Designing an antibody against a helical site on a DUF4404 protein

A helical surface that mixes charged and oily side chains poses a chemical problem: a binder must cover the nonpolar patches while compensating nearby polar groups for the water it displaces. Here that surface belongs to a DUF4404 family protein from Burkholderiales, and the binder is an antibody Fv.

The target sequence, which may be one domain of the protein, is: MSQVDRLIEQHILESESHLRHIDELMDQARETSAPLHPALQARLSEIDQMRQAVADDLAGLRMDTGSGDPVQVRSTLQTLGAELEKALAAVMDTGRH

The starting design is: VH: QVQLQQPGAELVQPGTSVRLSCKASGYTFTDLPIHWVKQRPGQGLEWIGEILPFDGDTNYNEKFKTKATLTVDKSSSTAYMQLSSLTSEDSAVYYCTRRDENIIIFAYWGQGTLVTVSA VL: DIQMTQSPASLSASVGETVTITCRASGNIYNFLAWYQQKQGKSPQLLVYNARNLADGVPSRFSGSESGTQYSLKINSLQPEDFGSYYCQHRPLSSATFGSGTKLELK

A model of the two together, with the target as the first chain:
């Protein structure tokens, strides 16, 4: 495995890890017992739409059938994860009241 | 129906501050963020930032982080943008806008406030 | 940060002509791209969202398309009411970026 191939594989593995974390956080948001505030629902919907597009791009990278950029895919998933954690903190605050 | 109401104009002096208002009606104010957009005469649109009235959370274009401060008053369903240390570069129309409920686009726009910074 | 490069800056055309305006994104924006029309003295109005979808009430002579990171707005058979300015816009989660605009003028 070349050095370039190893770096690409590392980005793909990290991206898959970020995606699993995002999915876990989305599940946490859905499991709250309180109704979600519409602003939080809207934010979660935005995140989910972007998550799906990036996940499709990541699948293409894994299959070597896409033209996606592994560095951009990883950084986008990191950003989505951060935004989701911020939204989840707001959901947990609302759900406890 | 959704409406965003802005004053038509503000005439201000260099070095001062101005607070622009955007009164929302026709929906629950805390449900969606309010965005602000700058347009200099004969120029394009620049996104300034957003504020979510639910919790006051803000996101700014880095270019405007020290120029603009976004706040809300939930009791009056009004978003505010304060522009500080005004110069002639700040003379522009400033729009408030809100996204569609489902689609990530700006669906509803105020009429804009023309800010004129005169020497 | 994603930059949007819009071209041309201005365009002169006659009624009945077909024109194309383009935006190039500096990275993948996953087709989260909108087109807005702004007539003189008015607020912008949505034409196209998610690269290809016409907003309600927009005539079918408008169409959006994409190829890689290049996005296009095509206006078939220009009408007098189509003259004005056009902007592309990418809106990621906590930000938005507009293209520089294209002024479409009557020749």
């Amino acid at each position: 495995m070349s050095q370039v191939d190893r770096l690409i594989e590392q980005h793909i593995l990290e991206s898959e890890s970020h995606l699993r974390h995002i999915d876990e956080l989305m599940d946490q948001a859905r499991e709250t017992s309180a109704p979600l505030h519409p602003a939080l629902q809207a934010r979660l919907s935005e995140i989910d739409q972007m998550r799906q597009a990036v996940a499709d791009d990541l699948a293409g990278l894994r299959m070597d059938t896409g033209s996606g950029d592994p560095v951009q895919v990883r950084s986008t998933l990191q950003t989505l994860g951060a935004e989701l954690e911020k939204a989840l903190a707001a959901v947990m605050d609302t759900g406890r009241h | 129906q959704v409406q965003l109401q802005q004053p038509g104009a503000e005439l201000v002096q260099p070095g001062t501050s101005v607070r622009l208002s955007c009164k929302a009606s026709g929906y629950t104010f805390t449900d969606l963020p309010i965005h602000w957009v700058k347009q200099r005469p004969g120029q394009g649109l620049e996104w300034i930032g957003e504020i979510l009235p639910f919790d006051g959370d803000t996101n700014y274009n880095e270019k405007f982080k020290t120029k603009a401060t976004l706040t809300v008053d939930k009791s009056s369903s009004t978003a505010y943008m304060q522009l500080s240390s005004l110069t002639s570069e700040d003379s522009a129309v400033y729009y408030c806008t809100r996204r569609d409920e489902n689609i990530i686009i700006f669906a509803y726009w105020g009429q804009g406030t023309l800010v004129t910074v005169s020497a | 940060d994603i930059q949007m490069t819009q071209s041309p800056a201005s365009l002169s055309a006659s009624v009945g002509e077909t024109v194309t305006i383009t935006c190039r994104a500096s990275g993948n924006i996953y087709n989260f791209l909108a087109w807005y029309q702004q007539k003189q003295g008015k607020s912008p109005q949505l034409l196209v969202y998610n690269a290809r979808n016409l907003a309600d009430g927009v005539p079918s002579r408008f169409s959006g398309s994409e190829s890689g990171t290049q996005y296009s707005l095509k206006i078939n058979s220009l009408q007098p009411e189509d003259f004005g300015s056009y902007y592309c816009q990418h809106r990621p989660l906590s930000s938005a970026t507009f293209g520089s605009g294209t002024k479409l003028e009557l020749k």

The prefixes H: and L: mark the antibody's heavy and light chains, each numbered sequentially, and residues without a prefix belong to the target. All structures and binding effects here are computed, and none is measured. Each round makes one replacement in the working design, the best design up to that point.

Problem, round 1: Does L:Arg52 to Lys improve binding to the target?

Solution: No, predicted binding is neither better nor worse. This CDR-L2 position makes no lasting contact with the target as either residue, and the positive charge is conserved. The working design keeps arginine.

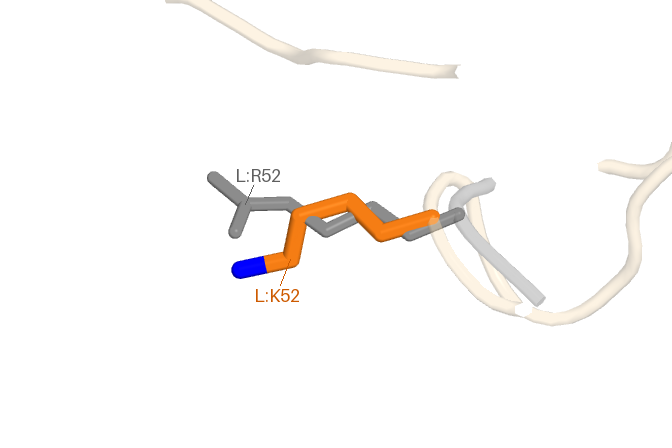
L:Arg52 to Lys, with the old side chain in gray and the new in orange; target residues, blue when present, are too distant to appear. These views use one predicted model apiece and draw its polar contacts as dashes; the description keeps to bonds found in a majority of the models.

Problem, round 2: Does H:Ile104 to Ser bring stronger binding than the working design has?

Solution: No, computed binding is about the same. In CDR-H3, isoleucine rests against target Glu46, and serine keeps that contact while adding a hydrogen bond. The bond may only offset the loss of nonpolar surface. Isoleucine stays.

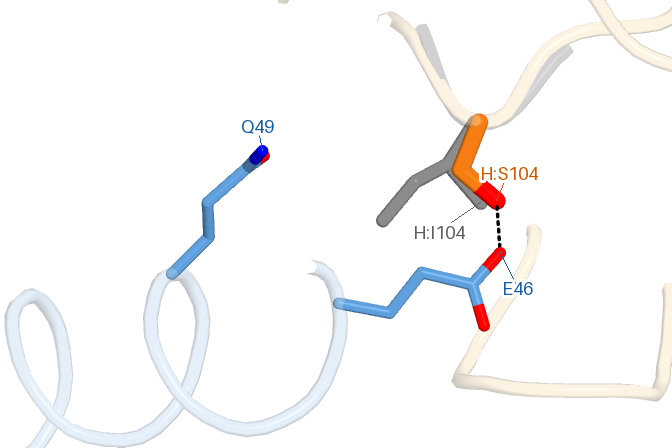
H:Ile104 to Ser, beside target Glu46 and Gln49.

Problem, round 3: Does H:Asp31 to Trp leave the target more firmly bound?

Solution: No, less firmly, according to the prediction. This CDR-H1 aspartate lies against target Pro38, and its backbone forms a hydrogen bond with the backbone of Ala39. The tryptophan variant cannot be placed reliably, so its contacts offer no explanation. The replacement is dropped.

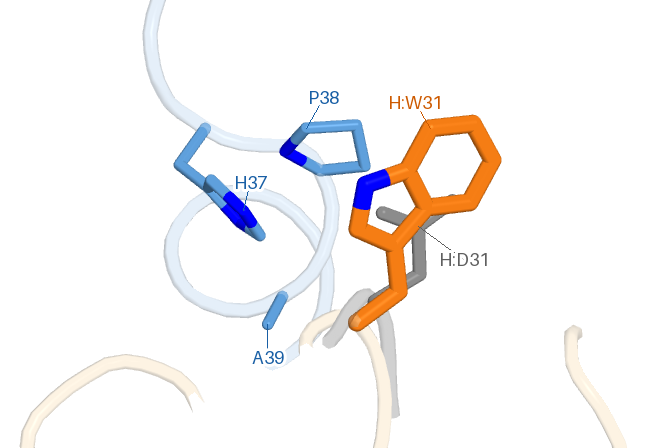
H:Asp31 to Trp, near target His37, Pro38 and Ala39.

Problem, round 4: With H:Phe54 to Thr, does the antibody hold the target as well as before?

Solution: No, it is predicted to hold on far less well. From CDR-H2, the phenylalanine ring nestles against target His37, Leu40 and Thr94. The variant's pose is uncertain, but a small, polar threonine probably cannot span the same patch. Phenylalanine is retained.

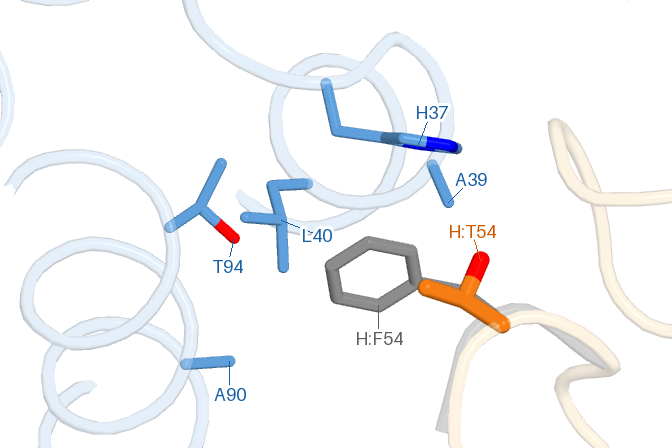
H:Phe54 to Thr, overlaid on the earlier design's pose, with target His37, Ala39, Leu40, Ala90 and Thr94.

Problem, round 5: Is H:Asp57 to Tyr an improvement in binding?

Solution: No, it is a predicted regression. This CDR-H2 aspartate forms a salt bridge with target Lys86. No dependable pose emerges for tyrosine, but its neutral side chain cannot supply the matching charge, which is a likely cause. Aspartate remains.

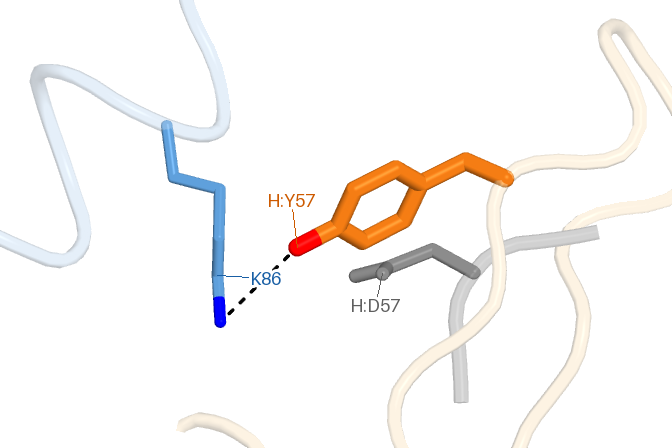
H:Asp57 to Tyr, beside target Lys86.

Problem, round 6: Does stronger binding follow from H:Ile105 to Leu?

Solution: No, modelled binding roughly matches the working design. Neither of these similar nonpolar residues engages the target consistently from this spot in CDR-H3, so moving the side chain's branch seems to matter little. Isoleucine is kept.

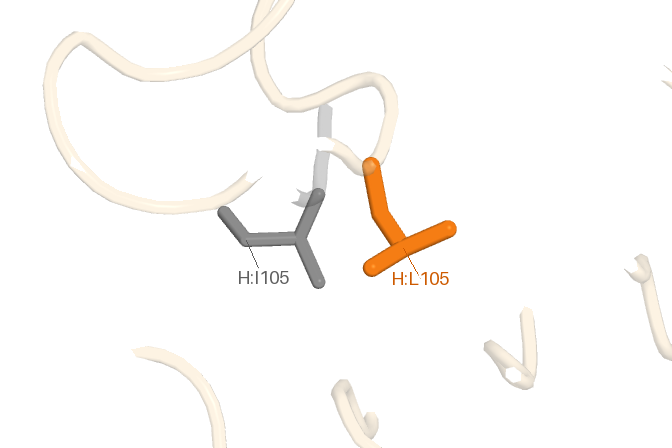
H:Ile105 to Leu, with no target residue near enough to show.

Problem, round 7: Is the target held more firmly after H:Arg99 to Ile?

Solution: No, it is expected to be held less firmly. The CDR-H3 arginine lies along target Glu46 and forms a salt bridge with it, whereas isoleucine only grazes it. Taking a polar partner away from this carboxylate plausibly accounts for the loss. Arginine stays.

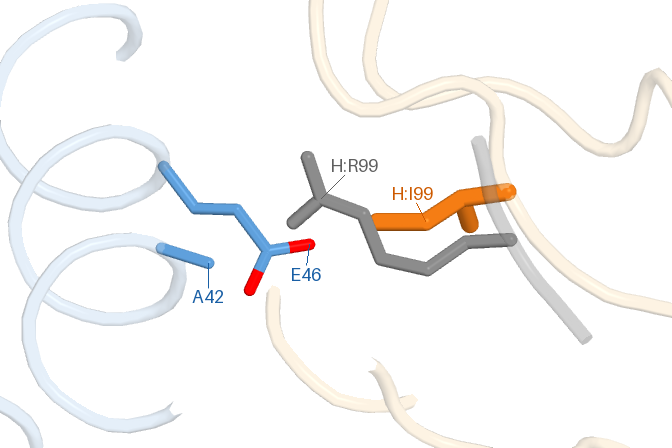
H:Arg99 to Ile, with target Ala42 and Glu46.

Problem, round 8: Does the H:Arg99 to Gln variant still hold the target as well?

Solution: Yes, about as well in the prediction. Glutamine trades the salt bridge to target Glu46 for a hydrogen bond, and elsewhere L:Tyr30 gains a hydrogen bond to target Asp57. Read alongside the isoleucine result, this suggests that a hydrogen bond donor can suffice here without a full charge, although the distant gain may also help. With no clear advantage to glutamine, arginine remains.

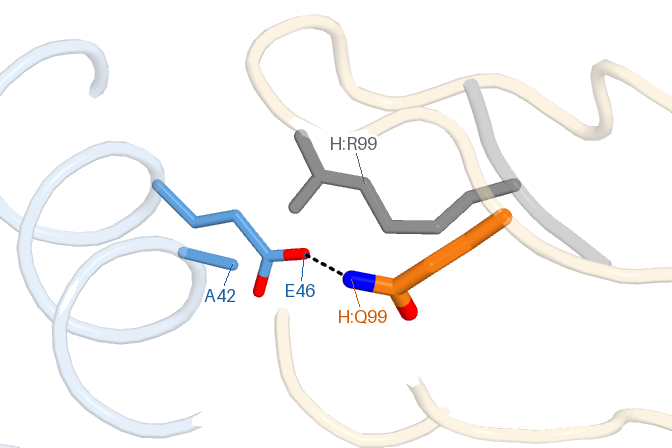
H:Arg99 to Gln, with target Ala42 and Glu46.

Problem, round 9: Does L:Tyr30 to Arg represent an improvement in binding?

Solution: Yes, predicted binding improves. In CDR-L1, tyrosine covers target Ala53, Val54 and Asp57. Arginine preserves that packing and adds a salt bridge to Asp57 and a hydrogen bond to Gln72, although L:Phe32 loses touch with target Gln49. Its long stem appears to stand in for the ring while its charged tip satisfies the polar neighbours. The replacement enters the working design.

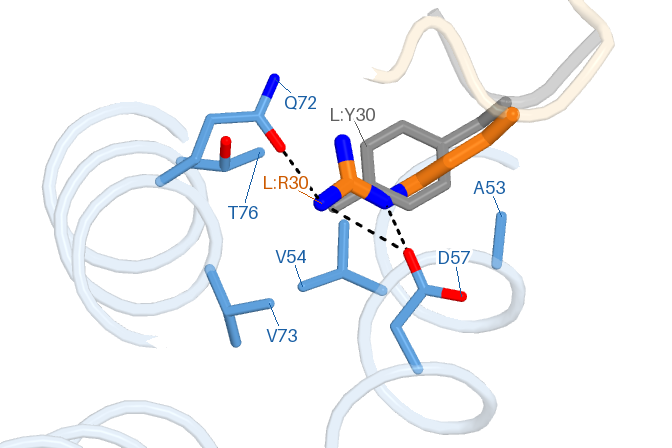
L:Tyr30 to Arg, among target residues including Ala53, Val54, Asp57 and Gln72.

Problem, round 10: Does H:Glu101 to Ser strengthen binding?

Solution: No, computed binding stays level with the updated working design. Although the position is in CDR-H3, neither residue has a steady partner on the target, so the negative charge appears unimportant. Glutamate is retained.

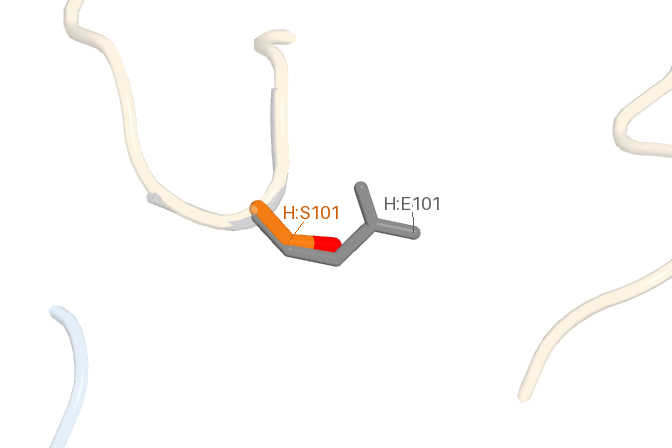
H:Glu101 to Ser, with no target residue within drawing distance.

Problem, round 11: With L:Arg30 in place, does H:Asp31 to Trp leave the target bound more firmly?

Solution: No, about as firmly, by prediction. Tryptophan leans on target Pro38 as aspartate does, and H:Ile104 picks up contact with target Met50. The same replacement is unfavorable in round 3, so its effect seems to depend on the surrounding design. The backbone hydrogen bond to target Ala39 is already absent here, perhaps leaving less to disturb. Aspartate stays.

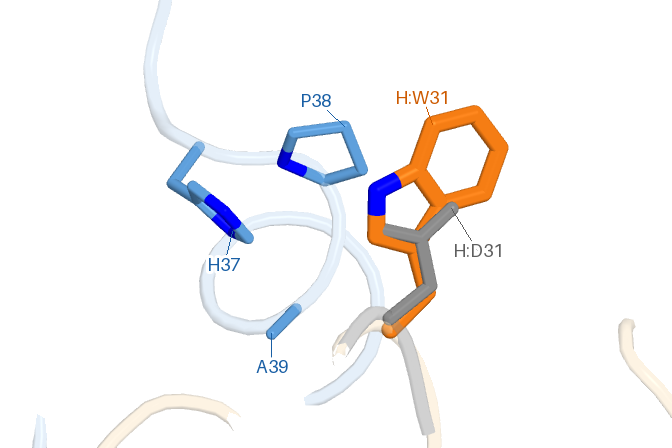
H:Asp31 to Trp, alongside target His37, Pro38 and Ala39.

Problem, round 12: After L:Arg91 to Lys, does the antibody keep its hold on the target?

Solution: Yes, and its predicted hold is better still. Both residues form a salt bridge from CDR-L3 to target Glu46. With lysine, L:Leu93 gains contact with target Leu80, while H:Arg99 loses its packing against Glu46. The slimmer charged group may let the loop settle differently while preserving the ion pair. Lysine is carried forward.

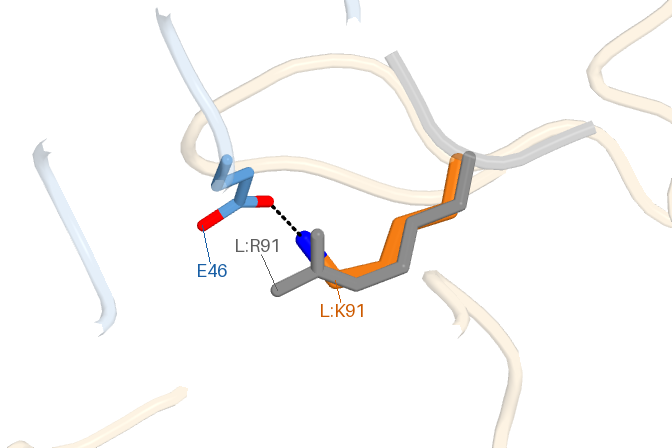
L:Arg91 to Lys, beside target Glu46.

Problem, round 13: Does the L:Pro92 to Ala variant improve on the working design?

Solution: Yes, modelled binding improves. Either residue in this CDR-L3 position merely brushes target Glu46 and Met50, and the gains appear elsewhere. Neighbouring L:Leu93 now lies against target Arg43 and makes a backbone hydrogen bond to it, and L:Phe32 regains contact with target Gln49. Removing proline's ring probably frees the backbone to fit the helix more closely. Alanine joins the working design.

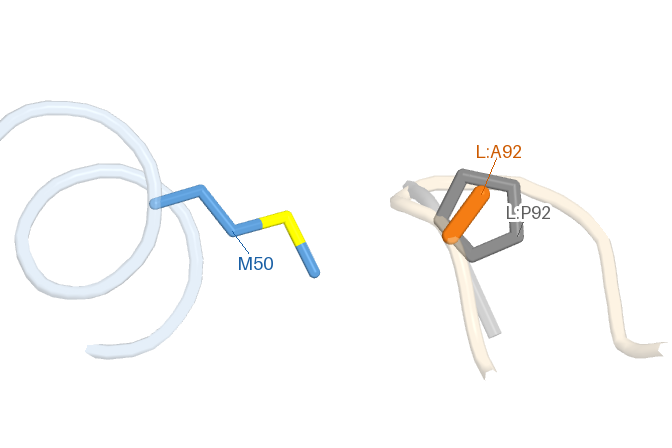
L:Pro92 to Ala, near target Met50.

Problem, round 14: Does H:Ile103 to Pro bring about stronger binding?

Solution: No, computed binding weakens. Neither residue makes a persistent contact with the target, but with proline H:Ile104 loses target Met50 and L:Phe32 loses target Gln49. Proline restricts the backbone and lacks an amide hydrogen, so it may reshape CDR-H3 and displace nearby side chains. Isoleucine is kept.

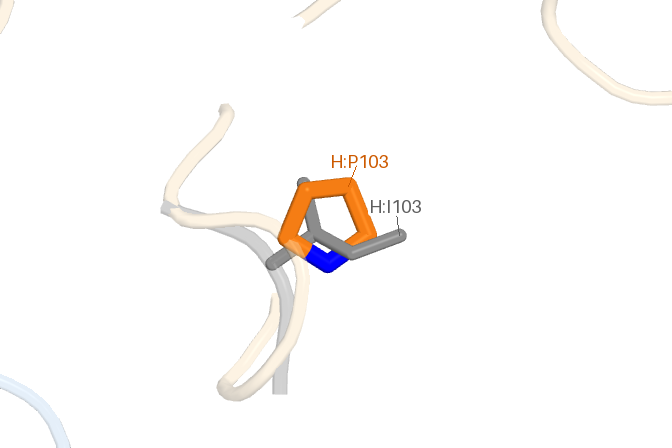
H:Ile103 to Pro, with no target residue close enough to appear.

Problem, round 15: Is the target bound more firmly with H:Asp31 to Ile?

Solution: No, the predicted grip is about the same. Isoleucine keeps the contact with target Pro38. Elsewhere, H:Arg99 regains packing against target Glu46 and L:Ser94 forms a hydrogen bond to target Glu83, but H:Leu52 loses target Ala39 and L:Lys91 comes near the like charge of target Arg43. These shifts may cancel out. Aspartate remains.

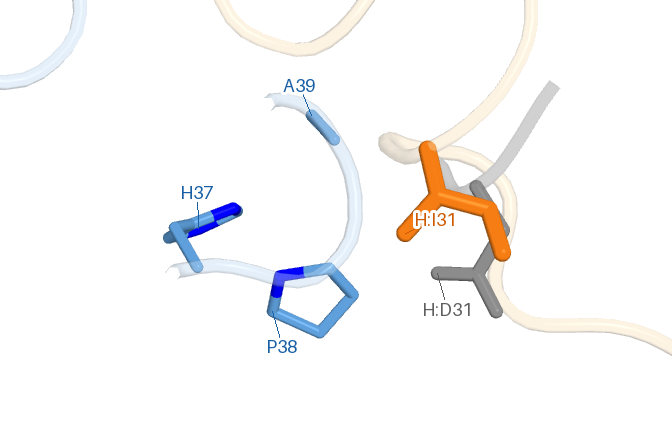
H:Asp31 to Ile, near target His37, Pro38 and Ala39.

The best design overall combines L:Tyr30 to Arg, L:Arg91 to Lys and L:Pro92 to Ala with an unchanged heavy chain. It is predicted to bind far better than the starting design.

Its sequence is: VH: QVQLQQPGAELVQPGTSVRLSCKASGYTFTDLPIHWVKQRPGQGLEWIGEILPFDGDTNYNEKFKTKATLTVDKSSSTAYMQLSSLTSEDSAVYYCTRRDENIIIFAYWGQGTLVTVSA VL: DIQMTQSPASLSASVGETVTITCRASGNIRNFLAWYQQKQGKSPQLLVYNARNLADGVPSRFSGSESGTQYSLKINSLQPEDFGSYYCQHKALSSATFGSGTKLELK

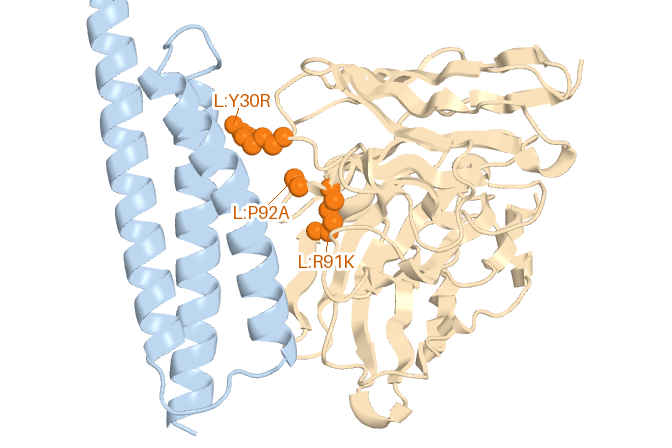
The final complex, with the target in pale blue, the antibody in pale orange and the side chains that differ from the start as orange spheres.

Against this target, the predictions favor matching partners for the charged residues. Target Asp57 suits arginine at L:30, which also reaches Gln72, with L:Asn28 hydrogen bonding to both. Target Glu46 suits lysine at L:91 and a hydrogen bond donor at H:99, where arginine and glutamine fare alike. Target Lys86 suits the acidic H:Asp57.

They also favor substantial nonpolar side chains around those pairs. In the final model H:Phe54 covers target His37, Ala39 and Leu40, L:Leu93 sits against Ile47, Met50 and Leu80, and L:Phe32 and H:Ile104 meet the target at Gln49 and Met50. Loop shape appears to support this packing, with alanine preferred to proline at L:92 and isoleucine preferred to proline at H:103.

Besides those prolines, the predictions argue against shrinking H:Phe54 to a small polar residue, trading the charge of H:Asp57 for an aromatic ring, or facing target Glu46 with a nonpolar side chain at H:99. They show no benefit from extra nonpolar bulk at H:31, or from the replacements tried at L:52, H:101 and H:105, which have no steady contact with the target.